User: How can a nanobody grip a surface where exposed hydrophobic side chains lie beside charged ones, covering the former without stranding the latter? The target is a HicB-like antitoxin domain-containing protein from the Patescibacteria group.

Target: MVISKPSQIKLSVSITKQGKRYVAYSPALDFVTSGRSETEARKRFAEGVLLFLEGLEEMGTTEEVLKSLGWERERKQWQPPKIVSHSSMSLRIPVAV

Starting nanobody: QVQLQESGGGLVQAGGSLRLSCAASGNTDRIFYMGWYRQAPGKEREFVAGIYGNITISADSVKGRFTISRDNAKNTVYLQMNSLKPEDTAVYYCAARRSVYDPYYWGQGTQVTVSS

Modelled complex:
Amino acid sequence: MVISKPSQIKLSVSITKQGKRYVAYSPALDFVTSGRSETEARKRFAEGVLLFLEGLEEMGTTEEVLKSLGWERERKQWQPPKIVSHSSMSLRIPVAV
Amino acid sequence: QVQLQESGGGLVQAGGSLRLSCAASGNTDRIFYMGWYRQAPGKEREFVAGIYGNITISADSVKGRFTISRDNAKNTVYLQMNSLKPEDTAVYYCAARRSVYDPYYWGQGTQVTVSS
């Protein structure tokens, strides 16, 4: 059971358009959600995170699973892996002829 | 509305293997969680294994013996059950959940019986 409902964590989330769907991803959890809009994909991602964390507590597997994803417990609260940097790379791809 | 149909149960000797399947139909878009639960006679339903996106979780009692997997194209989740023991005898239920605000959807179950 969550003792403090308003606890917050900060997750890095990227959203890409894949065909007609918008796909949300965060490296902290290594899973994706999608929606028909960016707003829907973002909302479904938040709901998925909550469902996942609730499921871990219900199953008694929170520590094992979050540690394997690189989360750390600080003062009785789990924190996602720290984001060291976020950037893009320009790469020259060989052209298929 | 999501309908779940389990299959693959049956009678098997201890040490044997079975593979359960659960096909989802209906409003299957955006199913985030699928999992397996079991209930032995006179006992409460217990979690066996679940999959959240790519992340799989198993109960300690089956870790190393059971493997959950998912085919998103077929909206189907599988439970590969190896090294079966008589205590694995139960009705196995498939479950699915779309989001934290939706209810669990349940299949009708498939019987697994492991003889010694």
């Amino acid at each position: 059971m969550v003792i403090s409902k308003p606890s917050q964590i900060k997750l890095s989330v990227s959203i890409t358009k894949q065909g007609k769907r918008y796909v949300a991803y965060s490296p902290a959890l290594d899973f994706v959600t999608s929606g028909r809009s960016e707003t829907e994909a973002r909302k479904r991602f938040a709901e998925g995170v909550l469902l996942f964390l609730e499921g871990l507590e219900e199953m008694g597997t929170t520590e094992e699973v979050l540690k394997s994803l690189g989360w750390e417990r600080e003062r009785k609260q789990w924190q996602p892996p720290k984001i060291v940097s976020h950037s893009s790379m320009s790469l020259r791809i060989p052209v298929a002829v | 509305q999501v309908q779940l149909q389990e299959s693959g149960g049956g009678l098997v000797q201890a040490g044997g293997s079975l593979r359960l399947s659960c096909a989802a139909s209906g409003n299957t878009d955006r199913i985030f969680y699928m999992g397996w639960y079991r209930q032995a006679p006179g006992k409460e339903r217990e979690f066996v294994a679940g999959i959240y996106g790519n992340i799989t979780i198993s109960a300690d009692s089956v870790k190393g013996r059971f493997t959950i997997s998912r085919d998103n194209a077929k909206n189907t989740v599988y439970l590969q059950m190896n090294s079966l023991k008589p205590e694995d005898t139960a009705v196995y239920y498939c479950a699915a959940r779309r989001s934290v605000y939706d209810p669990y959807y349940w299949g009708q179950g498939t019987q697994v019986t492991v003889s010694s």

Expert: The binder has to match shape and polarity across two helices and a neighbouring strand. All structures and binding effects here are computed from modelled interfaces, not measured. Numbering is sequential along each chain, not an antibody scheme.

User: In the binder's CDR2, I55 packs against target F31 and F52, while S58 has no steady contact. What does I55R/S58Y do to affinity?

Expert: It raises predicted affinity, so this variant becomes the incumbent, the best so far. R55 keeps both aromatic contacts and hydrogen-bonds to the target's L29 backbone; Y58 makes no lasting contact. Arginine's long stem and polar tip may suit this spot, though neither substitution is tested alone.

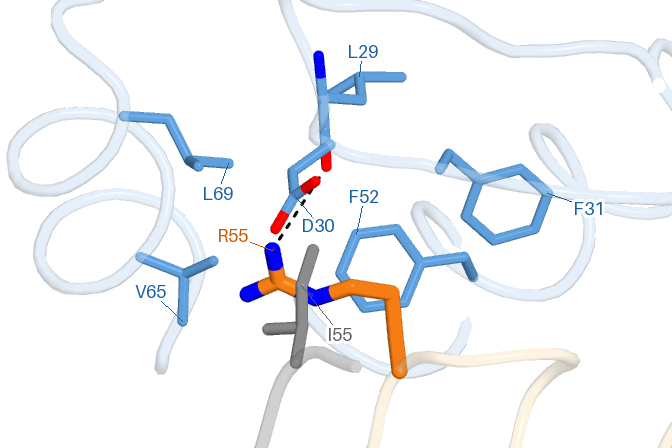
I55R near target L29, F31 and F52, with the old side chain gray, the new orange and target residues blue. Each close-up shows one of several predicted models, with close polar atoms joined by dashes; some don't hold up in repeat predictions, and the text doesn't count them.

User: Binder Y33 grazes target L51, Y101 grazes target E47 and L50, and Y104 has no steady partner. How does Y33I/Y101R/Y104V change affinity?

Expert: It probably lowers it greatly, and no reliable pose emerges. Such light contacts don't explain the loss.

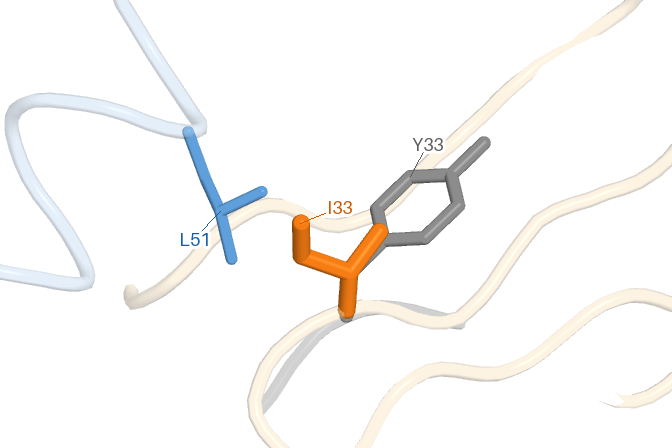
Y33I beside target L51, overlaid on the earlier pose.

User: Binder Y52 rests against target L51 and F52. Would Y52I make the complex more or less stable?

Expert: Much less stable, by prediction, with no convincing placement. Isoleucine is hydrophobic too, so this patch probably needs something tyrosine adds, such as its broad ring.

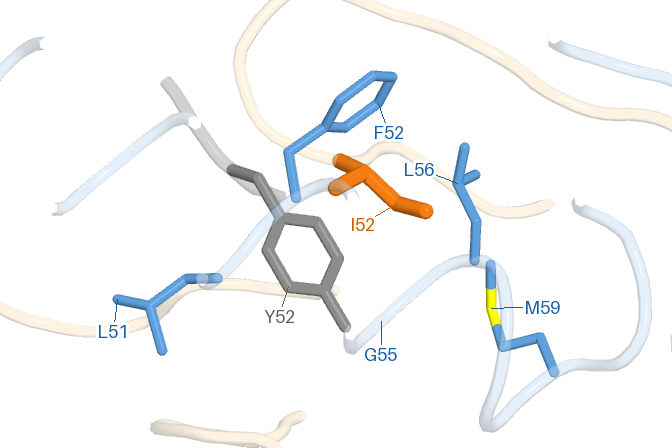
Y52I with target L51, F52 and M59.

User: Binder I31 brushes target R44. With I31F/Y101R, would the binder hold on more firmly?

Expert: No, far less firmly in the model, which cannot place it confidently. Y101R has now appeared in two large losses, but never alone.

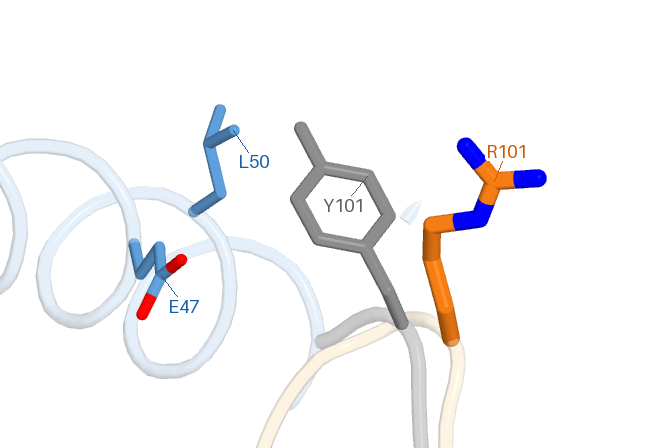
Y101R near target E47 and L50.

User: Binder I57 lies against target F52, G55, L56 and M59, and S99 against target E47. Where does I57V/S99R stand relative to the incumbent?

Expert: Behind it in predicted binding, with an uncertain pose. Valine may underfill the hydrophobic patch, or arginine may crowd its neighbours.

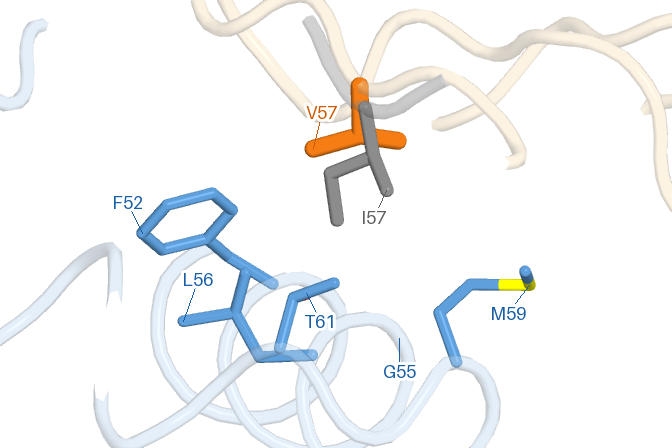
I57V overlaid on the earlier pose, near target F52, L56 and M59.

User: Binder N54 hydrogen-bonds to the target backbone at D30 and V32, R55 to that at L29, and A59 skims target M59. What does N54Y/R55M/A59F do to affinity?

Expert: Predicted affinity falls sharply, and no dependable pose remains. Removing two side chains that bond to the target's backbone is a plausible cause.

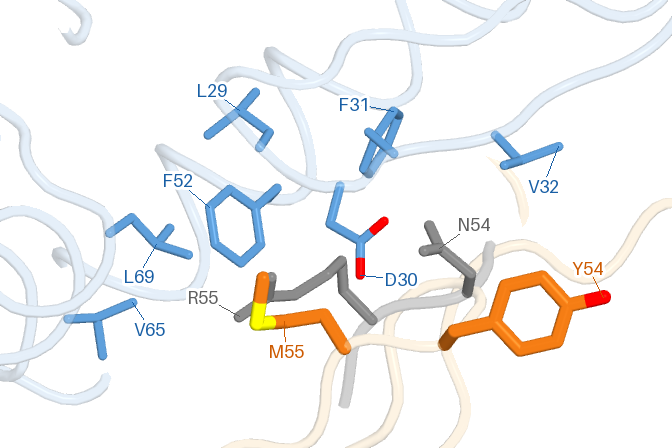
R55M and N54Y near target L29, D30, F31 and V32.

User: In the binder's CDR1, F32 packs against target F31, T33, G48 and L51. How does F32N change affinity?

Expert: It probably raises it greatly, making this the incumbent. N32 hydrogen-bonds to target R44 and E47, and binder V100 gains contact with target E54, although R55 loses its backbone bond. A small amide that both donates and accepts hydrogen bonds seems to suit the oppositely charged pair.

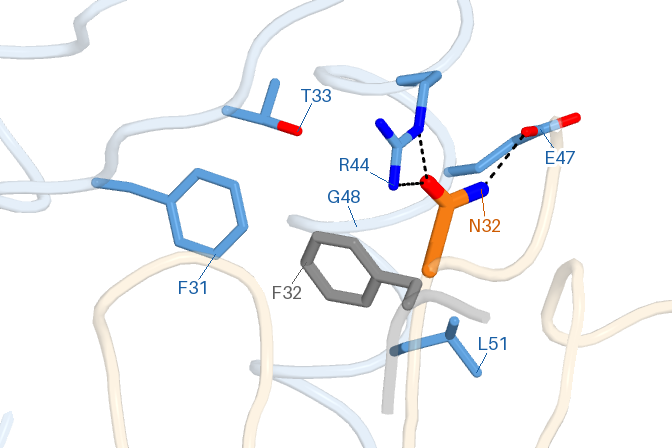
F32N among target F31, R44, E47 and L51.

User: Binder R30 sits near the like-charged target K43, G53 brushes target F31 and V32, and I57 covers its hydrophobic patch. Would R30D/G53D/I57S stabilize the complex?

Expert: No, it is predicted to be much less stable, without a trustworthy pose. Lost packing at 57 or a carboxylate crowded in at 53 could outweigh any relief of repulsion.

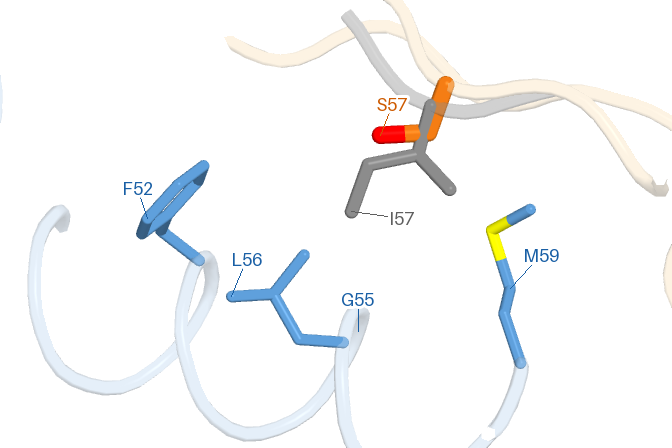
I57S near target F52, L56 and M59.

User: Take binder R30, Y33 and S99 again, beside target K43, L51 and E47 respectively. Would R30W/Y33V/S99R hold on more firmly?

Expert: No, less firmly in the model. W30 contacts target E40 and V33 target L51, while R99 meets target E47 without a salt bridge. Binder N32 loses its bond to that glutamate, which may contribute.

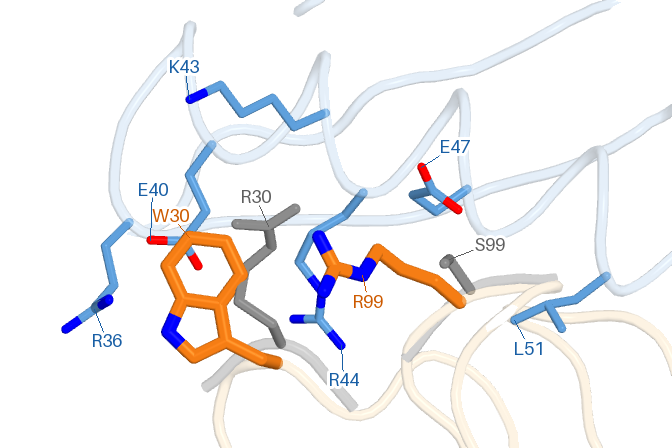
R30W and S99R with target E40, R44 and E47.

User: Binder N32 bonds to target R44 and E47, Y52 covers target L51 and F52, and N54 pairs with the target's strand. Where does N32E/Y52A/N54T stand?

Expert: Far behind the incumbent in predicted binding, and its placement is unresolved. Three well-connected residues change together, so blame cannot be assigned.

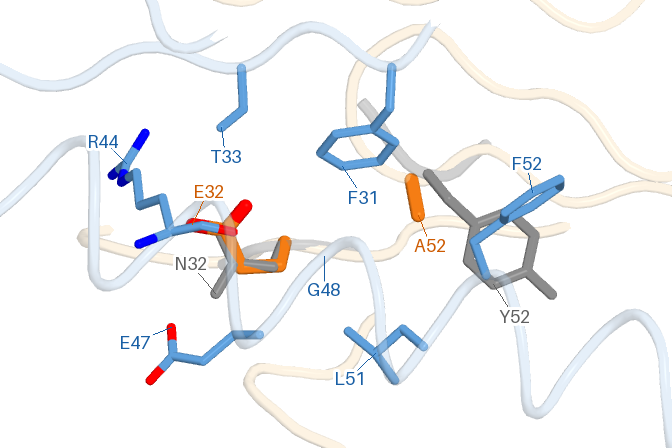
N32E and Y52A near target R44, E47, L51 and F52.

User: Binder M34 has no steady contact, N54 bonds to the target's backbone, and R55 now forms a salt bridge with target D30. What does M34T/N54D/R55H do to affinity?

Expert: It cuts predicted affinity heavily, leaving no credible pose. Aspartate lacks asparagine's side-chain donor and could repel target D30, while histidine is usually uncharged.

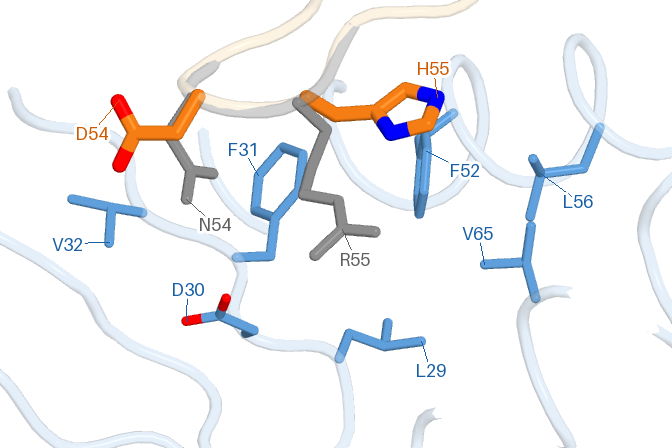
R55H and N54D overlaid on the earlier pose, near target D30, F31 and V32.

User: In the binder's CDR3, V100 packs against target L50, L51 and E54. How does V100H change affinity?

Expert: It probably lowers it. H100 hydrogen-bonds to target E54 but gives up the leucines, suggesting that hydrophobic packing is worth more here.

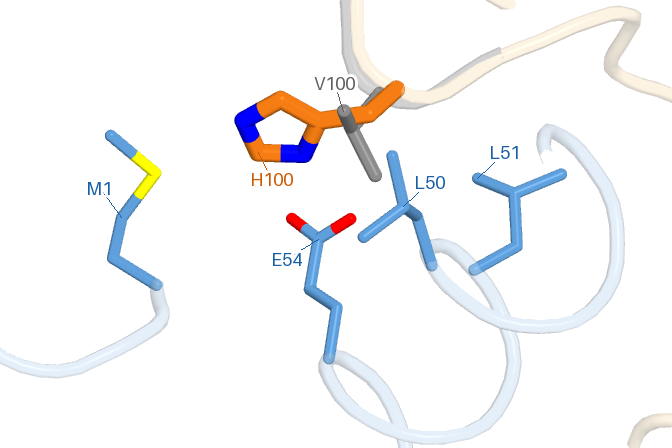
V100H with target L50, L51 and E54.

User: Binder N32 links target R44 and E47. Would N32T make the complex more or less stable?

Expert: Less stable, by prediction. T32 touches target G48 and makes neither hydrogen bond. Polarity alone seems insufficient without the amide's reach.

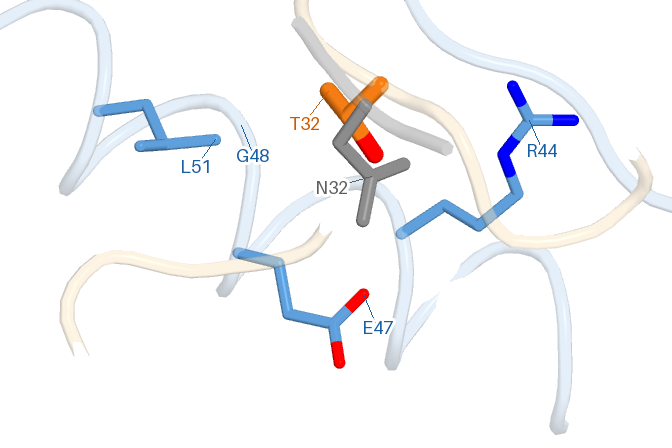
N32T near target R44, E47 and G48.

User: Binder D29 forms a salt bridge with target R36, and R98 lightly touches target E47 and L51. Would D29E/R98E hold on more firmly?

Expert: No, about as firmly in the model, so the incumbent stays. E29 loses the bridge and approaches the like-charged target E40. E98 remains peripheral, which may be why reversing that charge shows little effect.

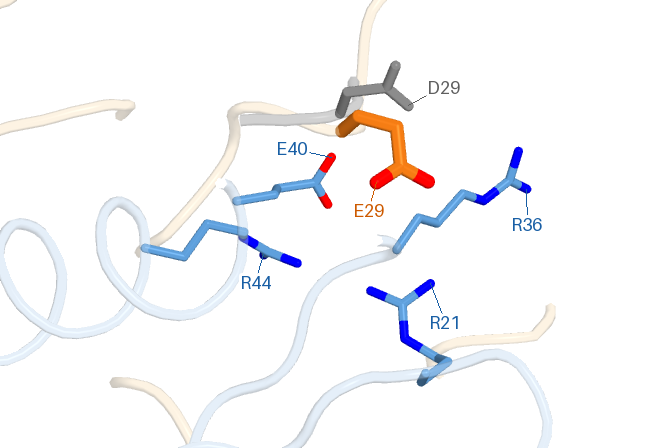
D29E among target R21, R36, E40 and R44.

User: Binder Y33 still only grazes target L51. Adding a substitution there, where does D29E/Y33F/R98E stand?

Expert: Ahead in predicted binding, and all three carry forward. E29 now forms salt bridges with target R21 and R44, and its backbone also bonds to that R44, though target E40 remains close. Y33F is the only difference from the previous variant, yet F33 hardly touches target L51, so its effect is presumably indirect.

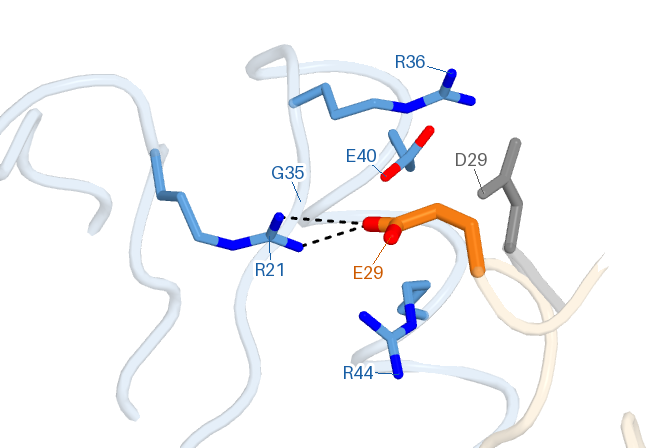
D29E with target R21, E40 and R44.

User: Binder I31's backbone bonds to target R44, R55 pairs with target D30, and E98 skims target E47 and L51. What does I31Y/R55F/E98H do to affinity?

Expert: It greatly reduces predicted affinity. F55 packs widely, reaching target L29 and L69, but the salt bridge disappears, as do the backbone bonds from binder 29 and 31 to target R44. Extra packing apparently cannot replace those polar links.

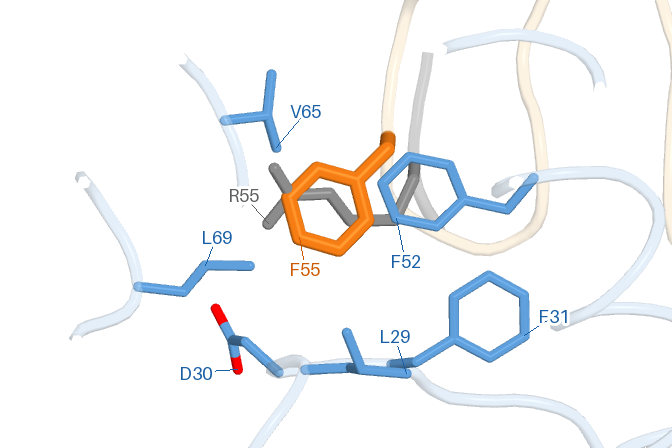
R55F among target L29, D30, F31, F52 and L69.

User: Binder E29 bridges target R21 and R44, I57 spans target F52, G55, L56 and M59, and D102 has no steady partner. How does E29D/I57L/D102S change affinity?

Expert: It probably lowers it. The shorter D29 loses both bridges, L57 misses target M59, and S102 stays unengaged. Either loss could matter.

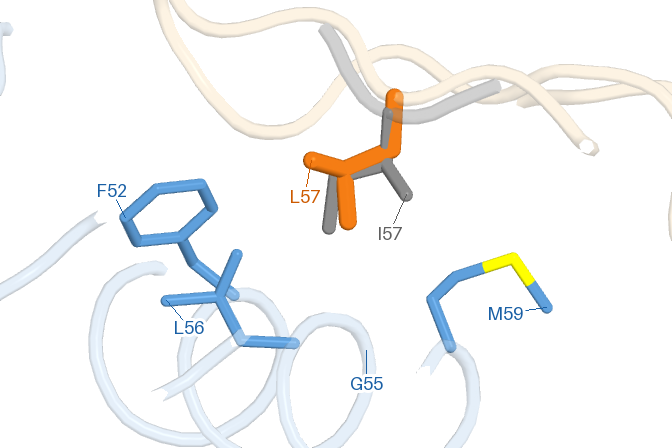
I57L with target F52, L56 and M59.

User: Binder N32 keeps its two hydrogen bonds and also packs against target G48. Would N32Y make the complex more or less stable?

Expert: Much less stable in the prediction, with no settled pose. As with phenylalanine, a bulky ring seems a poor substitute for the amide.

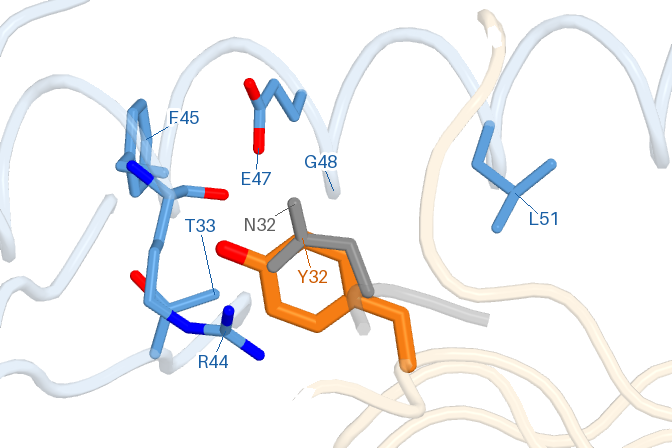
N32Y near target R44, E47, G48 and L51.

User: Which design is best overall?

Expert: The one carrying D29E/F32N/Y33F/I55R/S58Y/R98E, which has a confidently modelled interface and is predicted to bind far better than the start.

Its sequence: QVQLQESGGGLVQAGGSLRLSCAASGNTERINFMGWYRQAPGKEREFVAGIYGNRTIYADSVKGRFTISRDNAKNTVYLQMNSLKPEDTAVYYCAARESVYDPYYWGQGTQVTVSS

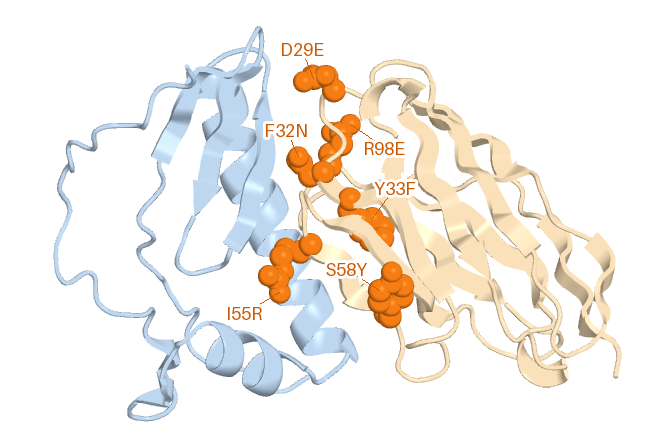
The final complex, with the target pale blue, the binder pale orange and changed side chains as orange spheres.

User: What does this target want from a binder?

Expert: The predictions favor polar partners around a hydrophobic centre. The clearest evidence comes from single substitutions in the binder: asparagine at 32 for target R44 and E47, tyrosine at 52 over target L51 and F52, and valine at 100 against target L50 and L51. Phenylalanine at 33 helps alongside D29E/R98E.

Combined substitutions suggest, less certainly, glutamate at 29 for target R21 and R44, asparagine at 54 for the strand backbone, arginine at 55 for target D30, and isoleucine at 57 for the patch around target L56 and M59. The models disfavor rings or threonine at 32, smaller side chains at 52, and trading the packing at 100 for a hydrogen bond.